Biochemist: The target is a YdcF family protein from Myxococcota.
Target sequence, possibly one domain of the protein: MYDALVLLGCRIGPGRALSATAERRVEAAARAFAAGLGPSVIVSGGRRWDGHAEAEVLAEALLARGVPEHALVLELLSLSTCENARYSVELAREMGARELGVVTCDWHMRRALAAFERAGVLARPIPALTPALPIPARLVRAGRERVSFWVDRFATWGAL
Starting binder, 86 residues: MKIRIEITFKDGSKKITIKVDASSTRKRVKFSKDGVSVYVYRSSDGKLRVKIITPHGLIALFPLGKKAKKARYNLFGNRYKFSFEL

The two are predicted to dock like this:
């Protein structure tokens, strides 16, 4: 159980549409909240896309997935991962939240946790997992399914 | 430095305007009206910030940009419209 969850912002599509990355992060944060892993979600991201702030759009998506308004804490200042961590830690300290669970994509997690450590908190990872090959596809693959589509859509897995 | 903060609710009936003199010697200024709490303060990096707590418990931390005339945010399908002027 964490004192707060921190959802890191990412690119928002045209018309407030969630990108695949944003949708995975929102879903992971909503699941963690529903599982009782933290009583609140700090939604961190001040960069604007198509006139909308990241945290604005992501918080609306969390509300649609059953995270109540009183559990939402919006951080609308940050323009970088370093600032995500700095301003989220600042808010967490004001709330008396010491144990933080950070929600971001698995491929971004190392950079995010390092940023939180520099801001003074050893945060715990709650990864938004990038899809591997679907289990049915791995077991019953027909000749026309292509793994390269998934690799092209996700950051380099080889960095692990 | 004087800051006007305007909060409009989607139901169209309520508009809260708060004027804050941020040149005050105090580190933090608090205003409360109609269940809304507004905090204006300087962080340790010298930047000015606005924290707003809504009657429904939403907490939102906003930047105040240097020389920005007006900044607007629309939250939750325009349920809240926040405007900031320097």
Everything we discuss is computed, structures and outcomes alike: each verdict rests on how a structure prediction model rates the interface, not on an assay.
The first step makes three replacements, D45V/R49N/A60I. On the binder, Asp45 sits in a loop and only grazes the target's Tyr87. Arg49, on a strand, lies against the target's Leu77 and Tyr87 and forms a salt bridge with its Glu90. Ala60, on the next strand, just reaches the target's Leu74. Does D45V/R49N/A60I damage binding to the target?

Structural biologist: It does; binding is predicted to suffer, so the starting design remains the running best. Val45 has no lasting contact, Asn49 keeps only a faint touch on Leu77, and Ile60 rests on Leu74. Neutral asparagine cannot replace arginine's salt bridge with Glu90, which may contribute, but three changes came together and none can be blamed alone.

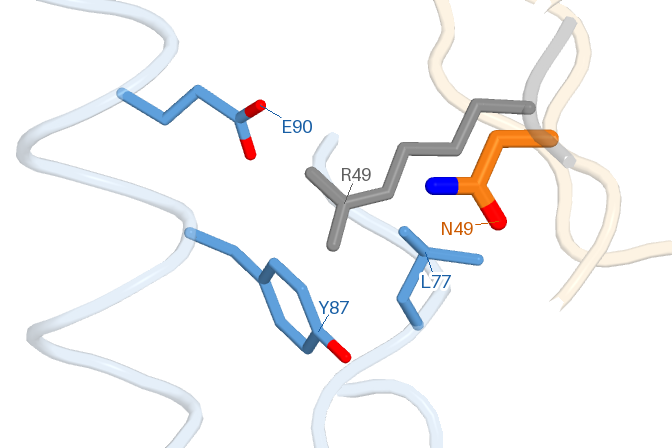
R49N, with the old side chain in gray, the new one in orange and the target's Leu77, Tyr87 and Glu90 in blue. In every panel, a dashed line is a polar contact in that particular model; the text goes by what most predictions agree on, which may be fewer bonds.

Biochemist: The next step is L58I/I59L/Y80I. Leu58 covers the target's Glu69 and Leu72. Ile59 pairs backbone to backbone with the target's Leu72 and Leu74, while its side chain meets Val73. Tyr80, on another strand, hydrogen-bonds to Glu69 and lies against it. Does this set affect how the binder binds the target?

Structural biologist: It seems to: binding is predicted to weaken by a large margin, and the set is dropped. Ile58 now does the backbone pairing with Leu72 and Leu74 and touches Val73, the role residue 59 had, while Leu59 moves onto Leu74. Ile80 loses the target altogether. Isoleucine has no polar group with which to replace tyrosine's hydrogen bond to Glu69, a likely part of the loss, though the three effects can't be separated.

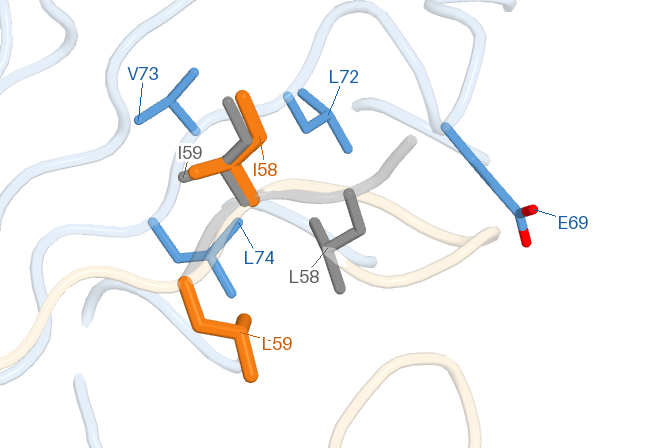
L58I and I59L beside the target's Glu69, Leu72, Val73 and Leu74.

Biochemist: Position 49 again, this time alone: R49T, made on the starting design. As before, Arg49 touches the target's Leu77 and Tyr87 and pairs with Glu90. Which way does binding to the target move?

Structural biologist: Upward: binding is predicted to improve, and R49T is carried forward. Thr49 still touches Leu77 but gives up Tyr87 and the salt bridge. Elsewhere, the binder's Ser44 gains a hydrogen bond to Glu90 and Asp45 comes to rest on the target's Arg86, although Asp45 also sits near the like-charged Glu83. Perhaps the smaller side chain gives this neighboring loop room to approach, which would make up for the lost charge pair.

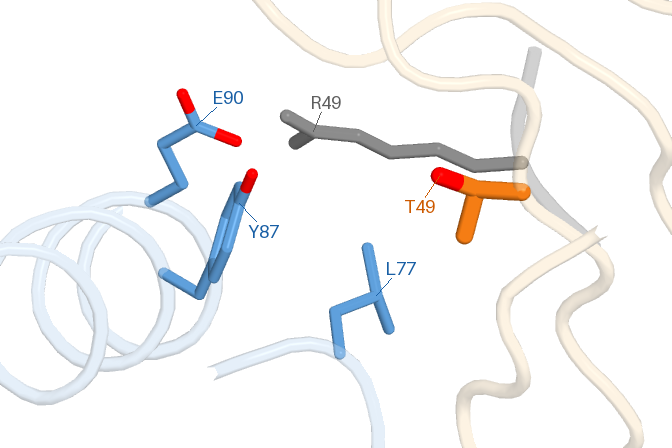
R49T, with the target's Leu77, Tyr87 and Glu90.

Biochemist: On that new running best comes P63I/R72A/F76H. Pro63 sits against the target's Leu76 and Leu77. Arg72 offers a backbone hydrogen bond to the target's Arg48. Phe76, in a loop, is surrounded by the target's Ala59, Glu60, Leu63, Glu69 and Leu72. Is the variant predicted to be an improvement on the running best?

Structural biologist: No, a large step backward by prediction, and none of the three is kept. The model no longer settles on a trustworthy arrangement of the two proteins, so there are no new contacts worth reading. Histidine is more polar than phenylalanine and may suit that largely greasy site poorly, but the other two replacements could matter as well.

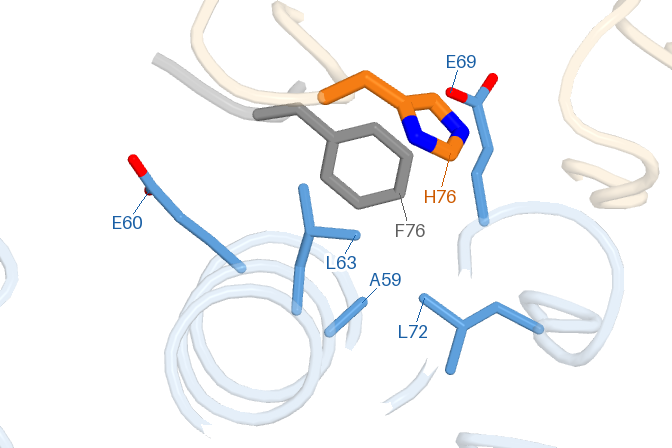
F76H, laid onto the earlier design's pose, near the target's Ala59, Glu60, Leu63, Glu69 and Leu72.

Biochemist: Now a single replacement, S44P. Ser44 is in the loop before residue 49's strand, and it hydrogen-bonds to the target's Glu90 through both its backbone and its side chain. Does S44P damage binding to the target?

Structural biologist: It does; binding is predicted to suffer, and serine stays. Pro44 merely rests against Glu90. One backbone hydrogen bond between the binder's Ile59 and the target's Leu72 also disappears, as does the contact between the binder's Tyr73 and the target's Arg48. The probable reason is that proline's side chain has no polar group to offer the charged Glu90.

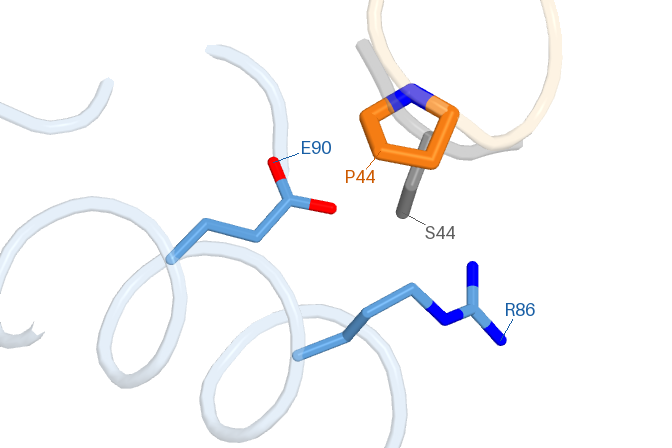
S44P, with the target's Arg86 and Glu90.

Biochemist: The following step is F76R. Phe76 still fills the site lined by the target's Ala59, Glu60, Leu63, Glu69 and Leu72. Does putting arginine there affect how the binder binds the target?

Structural biologist: It seems to: binding is predicted to weaken greatly, so phenylalanine remains. Arg76 does find partners, with a salt bridge to Glu69, contact with Leu63 and a backbone hydrogen bond to Glu60. What it loses is the contact with Ala59 and Leu72. A charged side chain is probably costly among those nonpolar residues, even with an acid nearby to pair with.

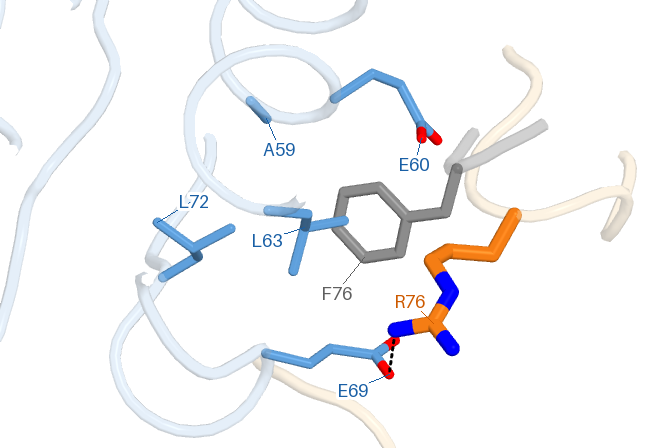
F76R, with the target's Ala59, Glu60, Leu63, Glu69 and Leu72.

Biochemist: What about a smaller, uncharged polar residue in the same place, F76N? The phenylalanine contacts at stake are the same. Which way does binding go?

Structural biologist: Downward: binding is predicted to deteriorate, again by a large margin, and the replacement is dropped. Asn76 hydrogen-bonds to Glu69 and touches Leu63, and its backbone reaches Glu60. The whole binder shifts, however, and Asp45 lets go of the target's Arg86 and Tyr87. Asparagine is likely too small and too polar to fill phenylalanine's place.

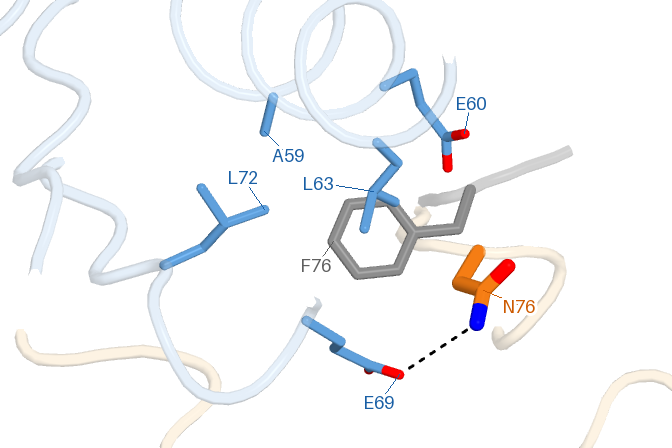
F76N, with the target's Ala59, Glu60, Leu63, Glu69 and Leu72.

Biochemist: Away from that site, R28H changes a loop residue whose one listed contact is a salt bridge with the target's Glu94. Is this variant predicted to be better than the running best?

Structural biologist: No, roughly equal by prediction, so the running best is unchanged and Arg28 stays. His28 makes no lasting contact with the target. The binder's Lys51 also pairs with Glu94, which may be why this salt bridge can be spared.

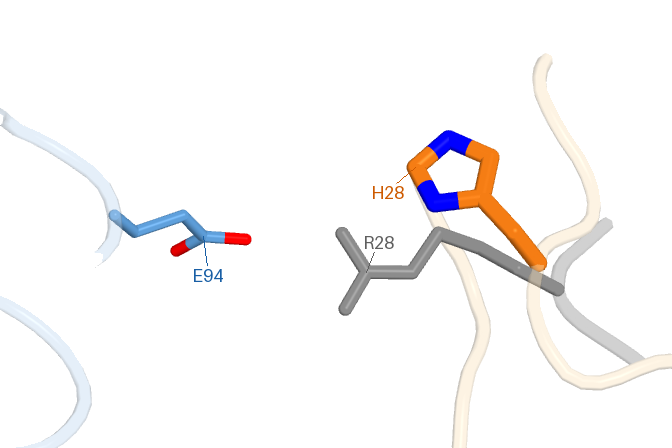
R28H, with the target's Glu94.

Biochemist: Y73R comes next. Tyr73 is a strand residue lying over the target's Arg48, Ala53 and Leu76. Does arginine damage binding there?

Structural biologist: It does; binding is predicted to suffer badly, and tyrosine is retained. The modelled complex loses any dependable arrangement, so new contacts can't be described. One plausible cause is charge: the replacement brings a second arginine close to the target's Arg48, and like charges repel.

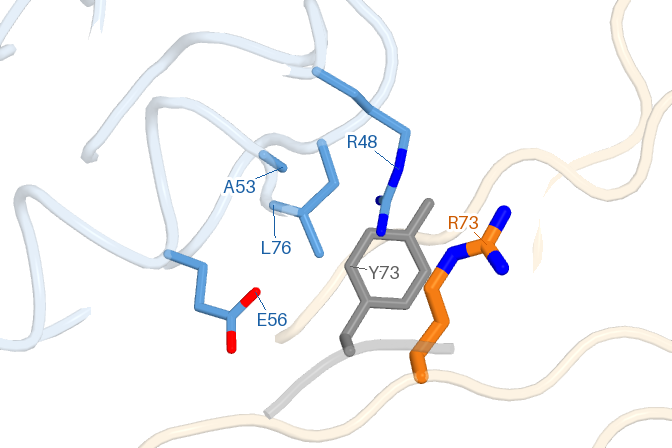
Y73R, with the target's Arg48, Ala53, Glu56 and Leu76.

Biochemist: Back to position 76 with a much gentler change, F76Y. The ring is kept and a hydroxyl is added, in the site formed by the target's Ala59, Glu60, Leu63, Glu69 and Leu72. Does that affect how the binder binds the target?

Structural biologist: It seems to: binding is predicted to weaken, and by a lot, so Phe76 stays. Tyr76 holds on to Glu69 and Leu72 but loses Ala59, Glu60 and Leu63. The binder's Lys47 also leaves the target's Leu77 and Tyr87, and Tyr80 loses its contact with Glu69. The added hydroxyl is probably unwelcome against the nonpolar part of the site.

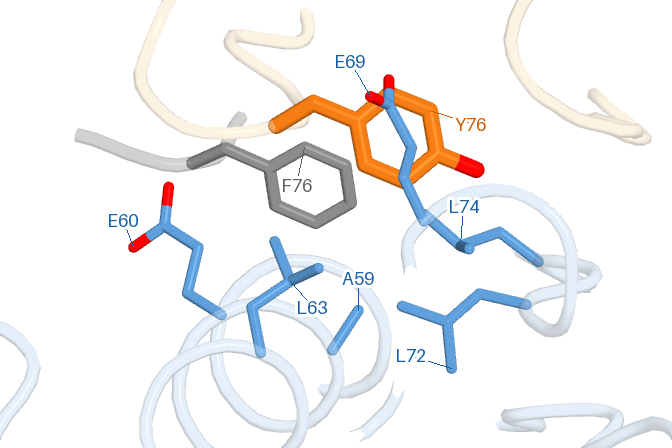
F76Y, with the target's Ala59, Glu60, Leu63, Glu69, Leu72 and Leu74.

Biochemist: A60L revisits a position from the first step, now in isolation. Ala60 has only a marginal contact with the target's Leu74. In which direction does binding change?

Structural biologist: Downward: binding is predicted to deteriorate, and alanine is kept. Leu60 does gain a fuller contact with Leu74. Meanwhile Asp45 leaves Arg86, Lys47 leaves Tyr87 and Thr49 leaves Leu77. The bulkier side chain may hold this part of the binder slightly away from the target, so that one local gain costs several contacts nearby.

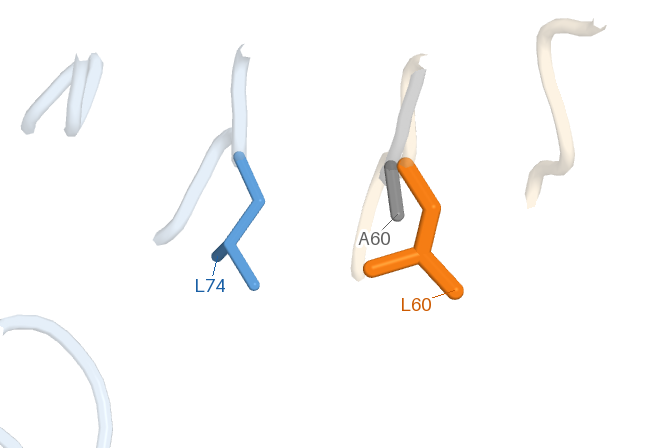
A60L, with the target's Leu74.

Biochemist: In S43N, the serine lies at the end of a strand and just brushes the target's Tyr87 and Glu90. Is the variant predicted to be an improvement on the running best?

Structural biologist: Yes, an improvement by prediction, and S43N joins R49T in the running best. The contacts don't explain it, though. Asn43 touches Leu77, Tyr87 and Glu90 only lightly, while Asp45 loses Arg86 and Tyr73 loses Arg48.

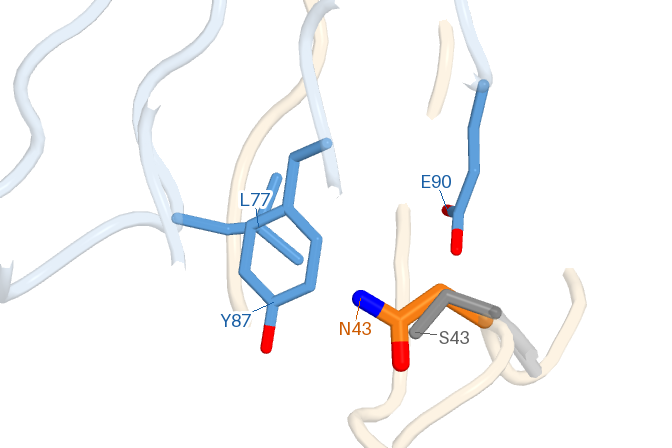
S43N, with the target's Leu77, Tyr87 and Glu90.

Biochemist: On the updated design, F76D places an acid at position 76. Phe76 now contacts the target's Ala59, Leu63, Glu69 and Leu72. Does F76D damage binding?

Structural biologist: It does; binding is predicted to suffer severely, and the replacement is rejected. The model gives no reliable placement of the binder, so there are no contacts to compare. Aspartate would bring negative charge toward the target's Glu69, and repulsion is a reasonable suspect.

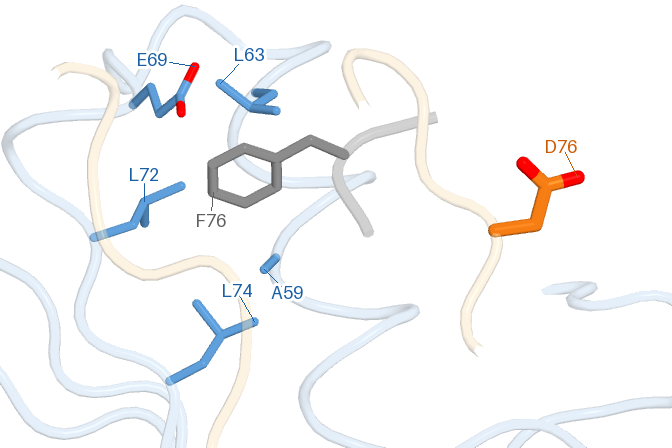
F76D, laid onto the earlier design's pose, near the target's Ala59, Leu63, Glu69, Leu72 and Leu74.

Biochemist: Three replacements follow together, K51R/L75V/F76L. Lys51 forms a salt bridge with the target's Glu94. Leu75 touches the target's Glu56 and Leu74. Phe76 has the contacts just described. Does the set affect how the binder binds the target?

Structural biologist: It seems to: binding is predicted to improve, and all three are carried forward. Arg51 keeps the salt bridge with Glu94. Val75 keeps Leu74 but drops Glu56. Leu76 touches all four residues that Phe76 did, the binder's Lys47 gains a hydrogen bond to Tyr87, and Arg79 now reaches Leu63. Each replacement preserves the character of the original, charged for charged and nonpolar for nonpolar, which may be why the interface holds. Which one brings the gain is unknown.

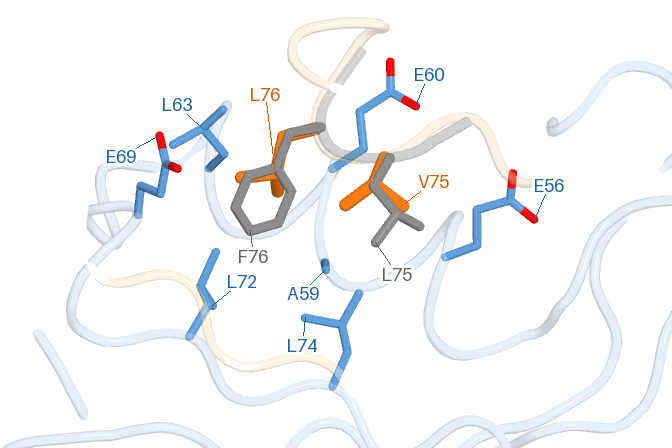
F76L and L75V, with the target's Glu56, Ala59, Glu60, Leu63, Glu69, Leu72 and Leu74.

Biochemist: On this running best, K19N/H56S/L58M is next. Lys19 has no lasting contact with the target. His56, in a loop, lies against Glu69, and Leu58 covers Glu69 and Leu72. Which way does binding move?

Structural biologist: No directional change is predicted, so the set isn't adopted. Asn19 remains clear of the target. Ser56 still touches Glu69 and adds a hydrogen bond to it, and Met58 keeps both of leucine's contacts and adds Leu74. Methionine is nonpolar and close to leucine in size, which fits the steady result, although the set could also hide small opposing effects.

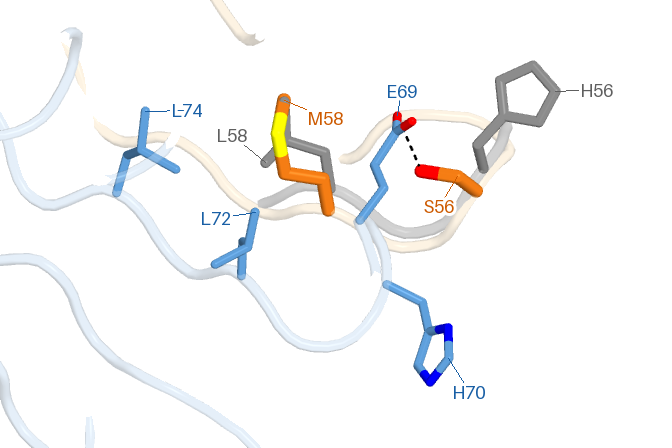
L58M and H56S, with the target's Glu69, His70, Leu72 and Leu74.

Biochemist: G12D alters a loop glycine that has no lasting contact with the target. Is it predicted to improve on the running best?

Structural biologist: No, roughly equal by prediction, and glycine stays. Asp12 doesn't touch the target either, so a neutral result is unsurprising.

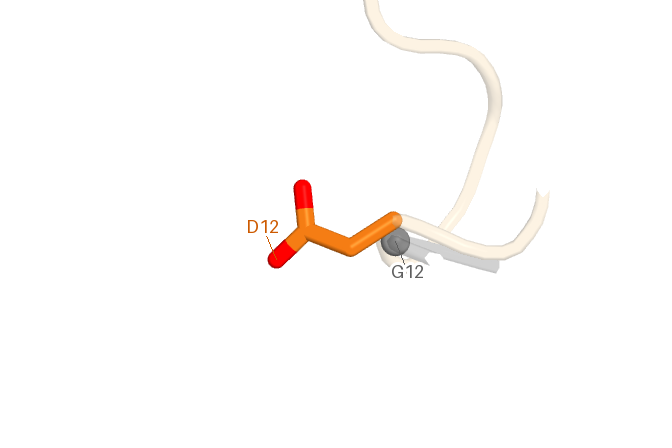
G12D, where no target residue is close enough to be drawn.

Biochemist: The next step is L61M/L76H/R79K. Leu61 pairs backbone to backbone with the target's Leu74 and Leu76, and its side chain meets Leu91. Leu76 touches Ala59, Leu63, Glu69 and Leu72. Arg79 contacts Leu63 and forms a salt bridge with Glu69. Does the set damage binding?

Structural biologist: It does; binding is predicted to suffer heavily, and nothing is carried forward. Met61 keeps its pairing and adds Leu77, and Lys79 keeps the salt bridge but loses Leu63. His76 hydrogen-bonds to Glu69, and its backbone to Glu60, yet it gives up Ala59 and Leu72. The binder's Asn74 also loses its backbone hydrogen bond to the target's Arg16. Polar histidine in a mostly nonpolar site is the likeliest culprit, but the set doesn't prove it.

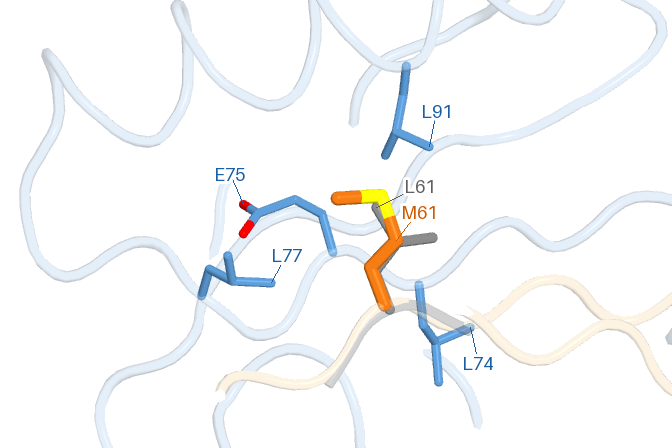
L61M, with the target's Leu74, Glu75, Leu77 and Leu91.

Biochemist: F62I concerns a strand residue, Phe62, that lies against the target's Leu76. Does isoleucine affect how the binder binds the target?

Structural biologist: It seems to: binding is predicted to weaken, so phenylalanine stays. Ile62 only skims Leu76 and Leu77. Leu61 gains Leu77, but Tyr73 loses Glu56 and Asn74 loses its backbone hydrogen bond to Arg16. Isoleucine lacks the broad aromatic ring, and that probably leaves Leu76 less well covered.

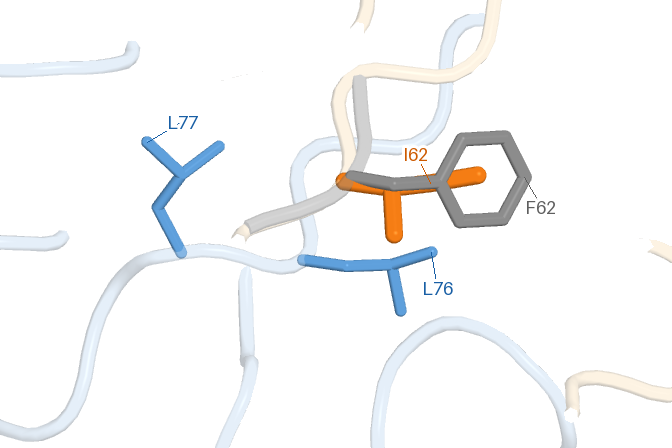
F62I, with the target's Leu76 and Leu77.

Biochemist: Which design stands as the overall best?

Structural biologist: The one carrying S43N, R49T, K51R, L75V and F76L. It is predicted to be far better than the starting design, with a confidently modelled interface.
Final binder: MKIRIEITFKDGSKKITIKVDASSTRKRVKFSKDGVSVYVYRNSDGKLTVRIITPHGLIALFPLGKKAKKARYNVLGNRYKFSFEL

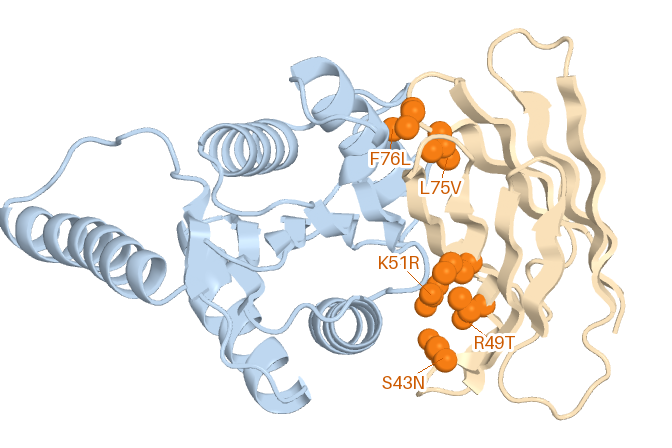
The whole final complex, with the target in pale blue, the binder in pale orange and the side chains that differ from the start as orange spheres.

Biochemist: So what does this target want from a binder?

Structural biologist: The predictions favor a nonpolar side chain at binder position 76, set among the target's Ala59, Leu63, Glu69 and Leu72. Phenylalanine serves, and so does leucine, though leucine arrived with two other changes. Arginine, asparagine, aspartate and even tyrosine each fare far worse there alone, and histidine appears in two sets that fail badly. Hydrogen bonds or a salt bridge to Glu69 don't rescue the polar choices.

Along the strand, they favor an aromatic at 62 over the target's Leu76 and a small residue at 60, where leucine alone does harm. Residues 59 and 61 pair with the target's own strand through their backbones. Tyrosine is the safer choice at 73, and arginine is one to avoid.

At the target's acidic helix, serine at 44 suits Glu90 and proline doesn't. Threonine at 49 is favored over arginine, so matching every acid with a base isn't a rule. A positive charge at 51 meets Glu94, and lysine and arginine both appear in good designs, whereas the charge at 28 looks dispensable. Asparagine at 43 helps for reasons the contacts don't show. The broad lesson is to protect the nonpolar contacts first, and to judge a new contact by what the rest of the interface gives up for it.